Student: What does the starting design look like on its target, a GNAT family N-acetyltransferase?

Target sequence: MILIEQITPHNVSAFKEVRLCALREAPYAFGSTYAREVQFDDAEWAKRLERWNGKRGVGFLAMDDSMGCGIAGSLLDESDATRAQLVSMWTAPTHRGRGVGRLLVNAVLDWGKDRNVRTLLLMVTSNNESAIRFYERLGFARTGRTEPYPNDPAQFEHEMSRQVG

Starting design, a 67-residue minibinder: MSRVQEAVKLYQPGMSAARYFNRIINMAEDEEDVAVLEAFLSDLAAKGELSEERAEEFMDELKSLNF

The predicted pose of the binder on its target:
């Protein structure tokens, strides 16, 4: 059974484990690296939870019993709190195609609804057709905006959005 | 050229400066990268792309990075 948990100081160890797995499995998708973050002490991991403290943002873990198998976060837009960005989306390879991503996105949407967010946005690389199709099935559509992808400047990202609620 | 130096050059006015900075801050690998990001924050604030308050918050975060 897959359960969604909000990231809090009480599950920081699970957050750390999932985050490190994601960095190792999909290094291209992140600005940071496994080699850098594996060295962080407990204080650094606690500090990283501050952005997801429920005020300007939130994070969620997908748990299969004691095993973290996915993560997603959301951050409110700095200038328009009715807009939020889905960030840090990752699902473990062993759990792909099993609805974990949908559960994580639904948790973010529920959080956004409680905060009067109207629009949930995300950025996805233009060559990641499987992620684009996944988000389309969840009701996202391209807005027409693109942005450079700093992890690989030869690539672009598409902005996609959907209504909350 | 470092990943950070390339990343700051890709920023375009009209993008969310706060979101973009949140994406690239963790690319920093040394004190030279931190200095590049500090200059970028100062430039964003001077151009009105970030509020002074938000730029200060990001500056504090930068100075707390460990290498």
């Amino acid at each position: 059974m897959i359960l969604i948990e909000q990231i809090t100081p009480h599950n920081v160890s699970a957050f750390k484990e999932v985050r490190l797995c994601a960095l190792r499995e999909a290094p291209y998708a992140f600005g940071s690296t496994y080699a850098r973050e594996v060295q962080f002490d407990d204080a650094e991991w606690a500090k990283r939870l501050e952005r997801w403290n429920g005020k300007r943002g939130v994070g969620f873990l997908a748990m299969d019993d004691s095993m973290g198998c996915g993560i997603a976060g959301s951050l409110l837009d700095e200038s328009d709190a009715t807009r939020a960005q889905l960030v840090s989306m990752w699902t473990a390879p062993t759990h792909r195609g099993r609805g974990v991503g949908r559960l994580l996105v639904n948790a973010v949407l529920d959080w956004g609804k409680d905060r009067n967010v109207r629009t949930l946005l995300l950025m996805v690389t233009s060559n990641n057709e499987s992620a684009i199709r996944f988000y389309e099935r969840l009701g996202f559509a391209r807005t027409g905006r693109t942005e450079p992808y700093p992890n690989d400047p030869a690539q672009f990202e598409h902005e996609m959005s959907r209504q909350v609620g | 050229m470092s990943r950070v130096q390339e990343a700051v050059k890709l920023y375009q006015p009209g993008m969310s400066a706060a979101r973009y900075f949140n994406r690239i801050i963790n690319m920093a690998e040394d004190e030279e990268d931190v200095a590049v990001l500090e200059a970028f924050l100062s430039d964003l604030a001077a151009k009105g792309e970030l509020s002074e308050e938000r730029a200060e918050e990001f500056m504090d975060e930068l100075k707390s990075l460990n290498f």

Tutor: Every structure and binding outcome here is computed from a model, not measured. The binder leans mainly on helix 2. Its Arg19 and Arg23 form salt bridges with target Glu147 and Glu157, its Tyr20, Ile24 and Met27 gather around target Pro150, and its Asn26 hydrogen-bonds to target Arg36 and Arg48. Helices 1 and 4 add flanking contacts.

Student: Is arginine 19 to glutamine predicted to give a stronger binder, a weaker one, or no change?

Tutor: A weaker one, as modelled. Arginine lies against target Gln85 and pairs with Glu147, a charge pairing glutamine cannot supply. That is a plausible cause, though the variant has no reliable placement.

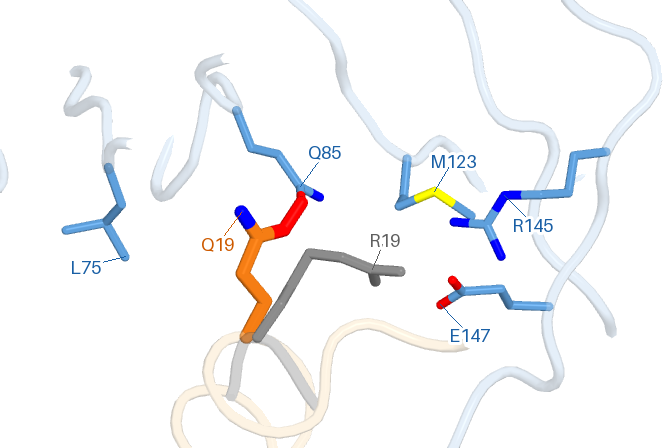
Arginine 19 to glutamine near target Gln85 and Glu147, with the old side chain gray, the new one orange and target residues blue. These views use one predicted model apiece and draw its polar contacts as dashes; the text goes by what most predictions agree on, which may be fewer bonds.

Student: Do tyrosine 20 to phenylalanine, asparagine 22 to arginine and glutamate 57 to phenylalanine together make predicted binding less effective?

Tutor: Yes, less effective in the model. Originally, Tyr20 rests on target Pro150, Asn22 grazes target Leu75 and Glu57 pairs with target Arg56. Phenylalanine cannot keep that salt bridge, but the new arrangement is uncertain and no single mutation can be blamed.

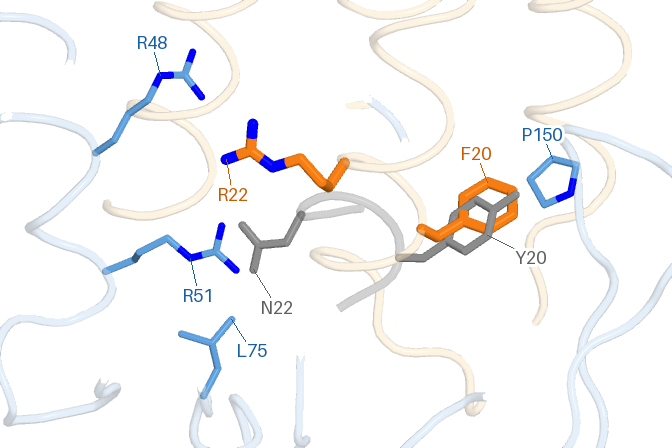
Asparagine 22 to arginine and tyrosine 20 to phenylalanine, with target Arg51, Leu75 and Pro150.

Student: Is the asparagine 26 to aspartate variant expected to bind less or more avidly?

Tutor: Far more avidly, by prediction, and it becomes the working design. Hydrogen bonds to target Arg36 and Arg48 give way to salt bridges with the target's own Arg19 and Arg48. A negative charge apparently suits this basic patch, despite target Glu37 nearby. Binder Arg19 also gains a hydrogen bond to target Gln85.

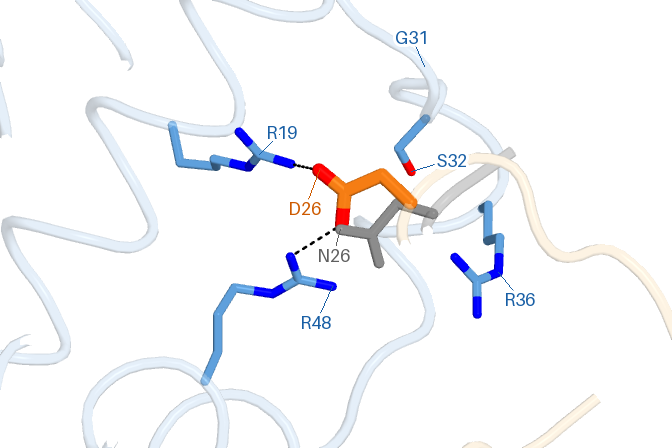
Asparagine 26 to aspartate among target Arg19, Arg36 and Arg48.

Student: Where does the prediction put asparagine 66 to glycine: stronger, weaker or unchanged?

Tutor: Predicted weaker. This loop residue hydrogen-bonds to target Glu44, whereas glycine keeps no lasting contact, which may explain the drop.

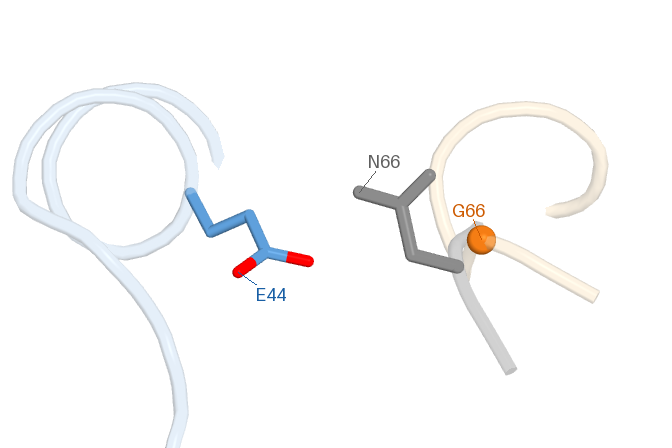
Asparagine 66 to glycine beside target Glu44.

Student: Do glycine 14 to aspartate, arginine 19 to methionine and asparagine 22 to tryptophan reduce modelled binding?

Tutor: Yes, modelled binding falls. Asp14 turns a faint contact with target Arg145 into a salt bridge, and Trp22 rests on target Arg51 instead of Leu75. Met19 touches target Leu75 and Gln85 but loses arginine's bonds to Gln85 and Glu147. That loss may outweigh the gains, though the effects are not separated.

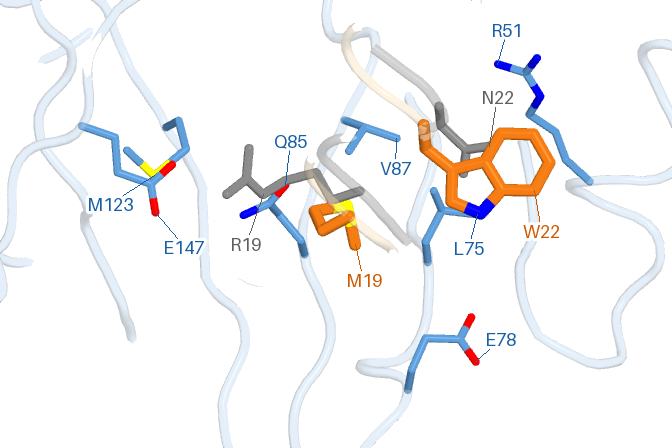
Arginine 19 to methionine and asparagine 22 to tryptophan, with target Arg51, Leu75, Gln85 and Glu147.

Student: With leucine 10 to isoleucine, tyrosine 20 to glutamine and aspartate 26 to tryptophan, is computed binding less or more avid?

Tutor: Far less avid, as computed, with no dependable pose. Leu10 and Tyr20 normally cover target Pro150, and tryptophan puts neutral bulk where Asp26 meets the target's arginines. Any of these mutations could contribute.

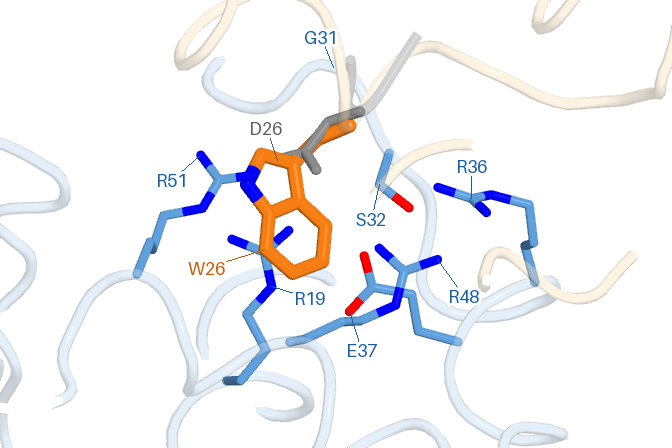
Aspartate 26 to tryptophan among target Arg19, Gly31 and Arg48.

Student: Is arginine 54 to methionine predicted stronger, weaker or the same?

Tutor: Predicted weaker. On helix 4, methionine removes a positive charge close to target Arg56 and still touches target Glu78. However, packing on Arg56 goes, as do contacts from binder Leu50 to target Glu78 and binder Arg19 to target Met123. These perhaps matter more than the repulsion.

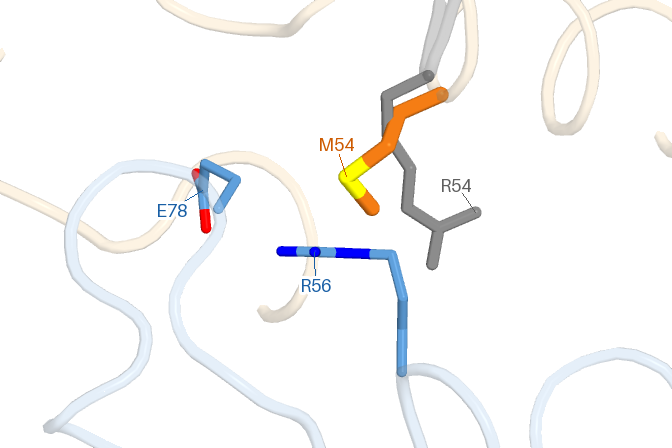
Arginine 54 to methionine beside target Arg56 and Glu78.

Student: Does alanine 18 to serine make the binder less effective in the model?

Tutor: No, it is predicted about equally effective, so alanine stays. This small helix 2 residue merely swaps a glancing contact with target Leu75 for one with Glu78.

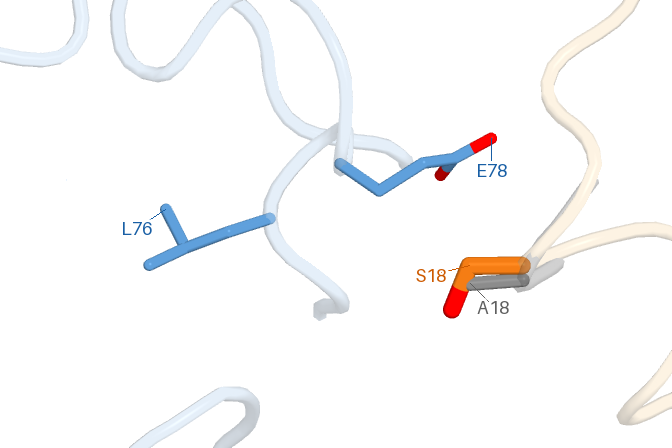
Alanine 18 to serine near target Leu76 and Glu78.

Student: Should we expect less or more avid binding from alanine 7 to tyrosine, arginine 19 to asparagine and asparagine 22 to lysine?

Tutor: Far less avid, the model says. Ala7 sits at the edge of target Pro150, Asn22 rests on target Leu75, and asparagine cannot replace Arg19's salt bridge to target Glu147. Without a trustworthy structure, the cause stays open.

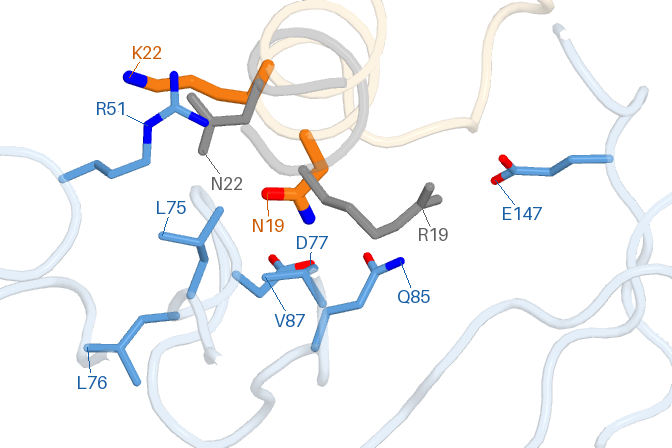
Arginine 19 to asparagine and asparagine 22 to lysine, with target Leu75, Gln85 and Glu147.

Student: How does the model sort alanine 28 to valine: stronger, weaker or no change?

Tutor: Essentially no predicted change, and it is not kept. A light touch on target Arg36 becomes a backbone hydrogen bond, while Asp26 loses its bridge to target Arg48, possibly an even trade.

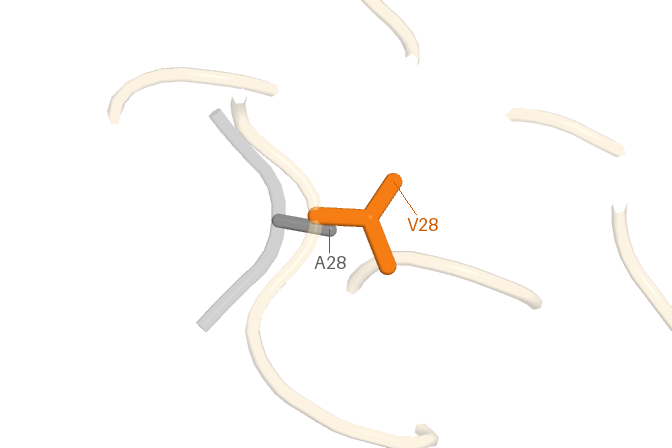
Alanine 28 to valine, with no target residue near enough to draw.

Student: Does arginine 3 to glycine make predicted binding less effective?

Tutor: No, the prediction is about level, and arginine stays. Its hydrogen bond to the backbone of target Gly31 disappears, but new contacts elsewhere, including Arg54's bridge to target Glu78, may compensate.

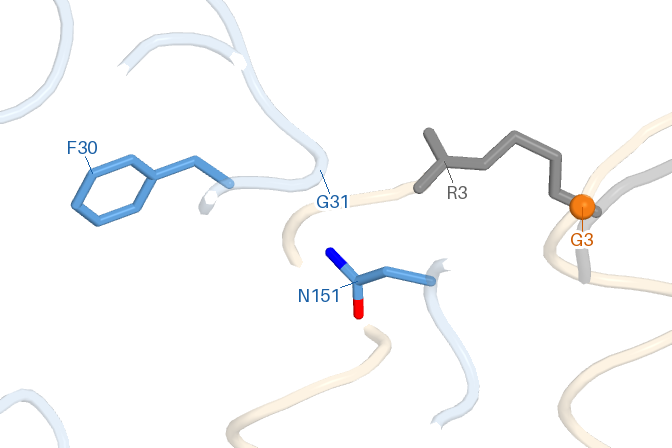
Arginine 3 to glycine near target Phe30, Gly31 and Asn151.

Student: Is the arginine 19 to tyrosine variant modelled as less or more avid than the working design?

Tutor: Far less avid, as modelled. Tyrosine still lies against target Gln85, Val87 and Met123, but lacks the hydrogen bond to Gln85 and the salt bridge to Glu147. This suggests that filling the site is insufficient without arginine's polar, charged tip.

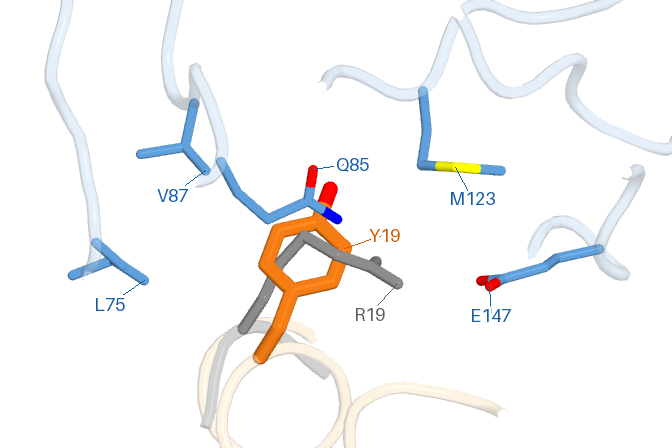
Arginine 19 to tyrosine among target Gln85, Val87, Met123 and Glu147.

Student: Is isoleucine 25 to tyrosine computed to be stronger, weaker or unchanged?

Tutor: Computed stronger, and it joins the working design. Isoleucine hardly reaches target Arg51, while tyrosine lies against Arg48 and Arg51 and hydrogen-bonds to Arg48. An aromatic ring probably suits these flat, charged groups, even though Asp26 loses its bridge to target Arg48.

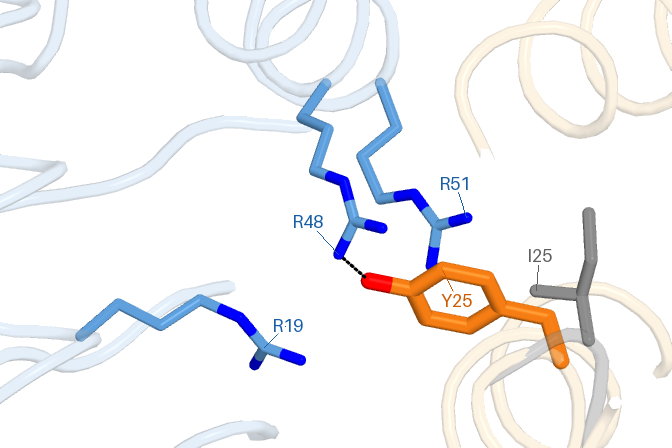
Isoleucine 25 to tyrosine beside target Arg19, Arg48 and Arg51.

Student: Does asparagine 66 to leucine lessen predicted binding?

Tutor: Yes, predicted binding drops. Asparagine hydrogen-bonds to target Glu44 and makes a backbone hydrogen bond with target Arg36, while leucine only brushes Arg36. Binder Ser16 also loses its bond to target Asp77. These polar losses may be responsible.

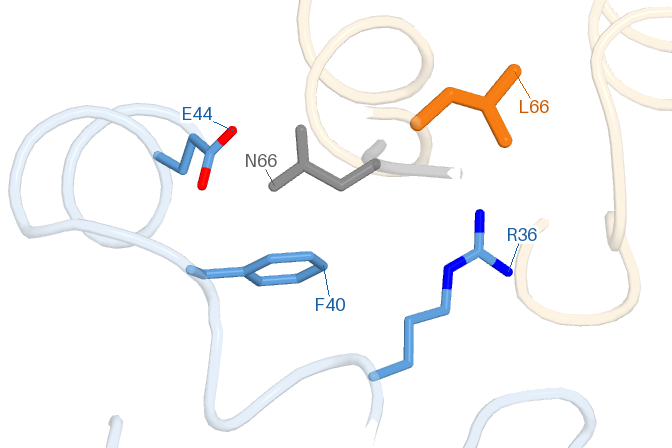
Asparagine 66 to leucine near target Arg36, Phe40 and Glu44.

Student: Is alanine 7 to lysine expected to bind less or more avidly?

Tutor: Far less avidly, by prediction. Alanine skims target Pro150, whereas lysine presses on it and hydrogen-bonds to its backbone, and binder Leu10 loses its contact there. Crowding is possible, but the contacts hardly explain so large a fall.

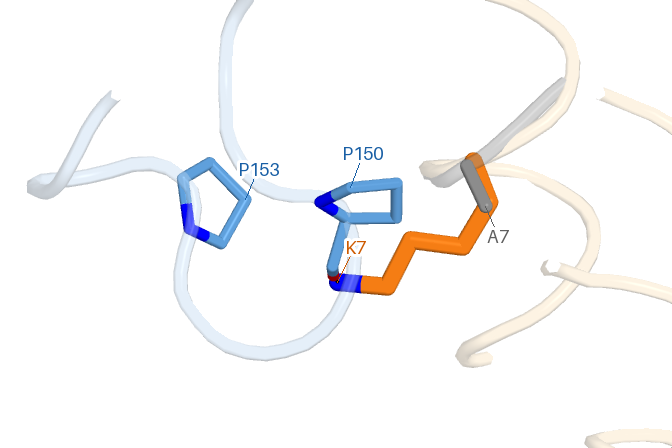
Alanine 7 to lysine beside target Pro150 and Pro153.

Student: What is the prediction for alanine 46 to serine: stronger, weaker or no change?

Tutor: No real change is predicted, so alanine stays. Neither residue holds a target contact from this spot on helix 3.

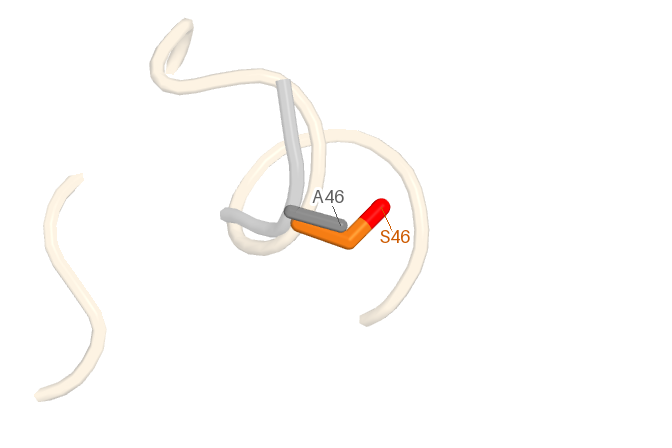
Alanine 46 to serine, with no target residue near enough to draw.

Student: Do asparagine 22 to tyrosine, aspartate 30 to serine and asparagine 66 to lysine make modelled binding less effective?

Tutor: No, more effective in the model, and all are kept. Tyr22 replaces a hydrogen bond to target Arg51 with packing, and still covers target Leu75. Position 30 has no lasting contact either way. Lys66 gives up the bonds to target Glu44 and Arg36, so these are not indispensable. Asp26 regains its bridge to target Arg48, while Tyr25 loses its hydrogen bond there and its packing on Arg51. No mutation can take sole credit.

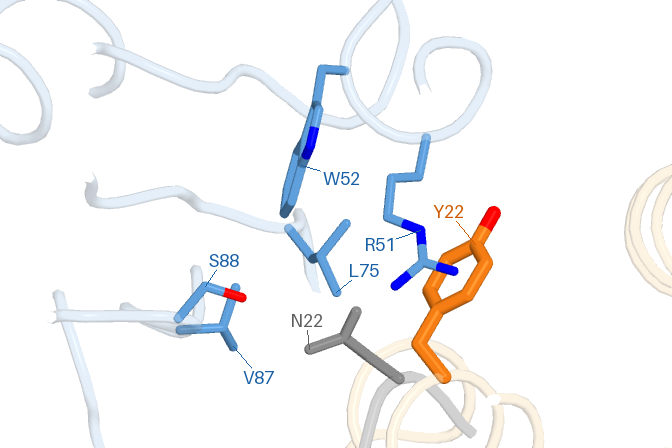
Asparagine 22 to tyrosine near target Arg51, Trp52 and Leu75.

Student: Which design comes out best overall?

Tutor: The one carrying Tyr22, Tyr25, Asp26, Ser30 and Lys66. It is predicted to bind far better than the start, with a confidently modelled interface.

Final design: MSRVQEAVKLYQPGMSAARYFYRIYDMAESEEDVAVLEAFLSDLAAKGELSEERAEEFMDELKSLKF

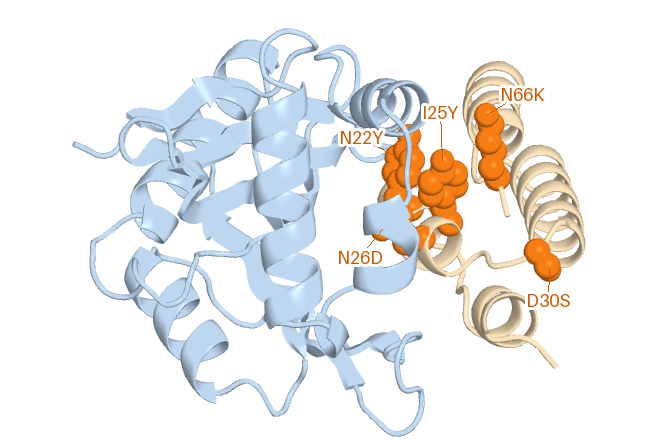
The final complex, with the target pale blue, the binder pale orange and side chains that differ from the start as orange spheres.

Student: So what does this target want from a binder?

Tutor: The predictions favor an interface carried by helix 2, with arginine at 19 for target Glu147 and Gln85, aspartate at 26 for target Arg19, Arg48 and Arg51, and tyrosine at 25 beside that basic patch. Tyrosine at 22 fits against target Arg51 and Leu75, though its support comes only from a combined variant. Binder Arg23 pairs with target Glu157 and joins Tyr20 and Met27 around target Pro150, contacts that persist but are never tested singly.

The predictions disfavor replacing binder Arg19, or placing lysine at 7, methionine at 54, or glycine or leucine at 66. The mutations tried at 3, 18, 28 and 46 make little difference.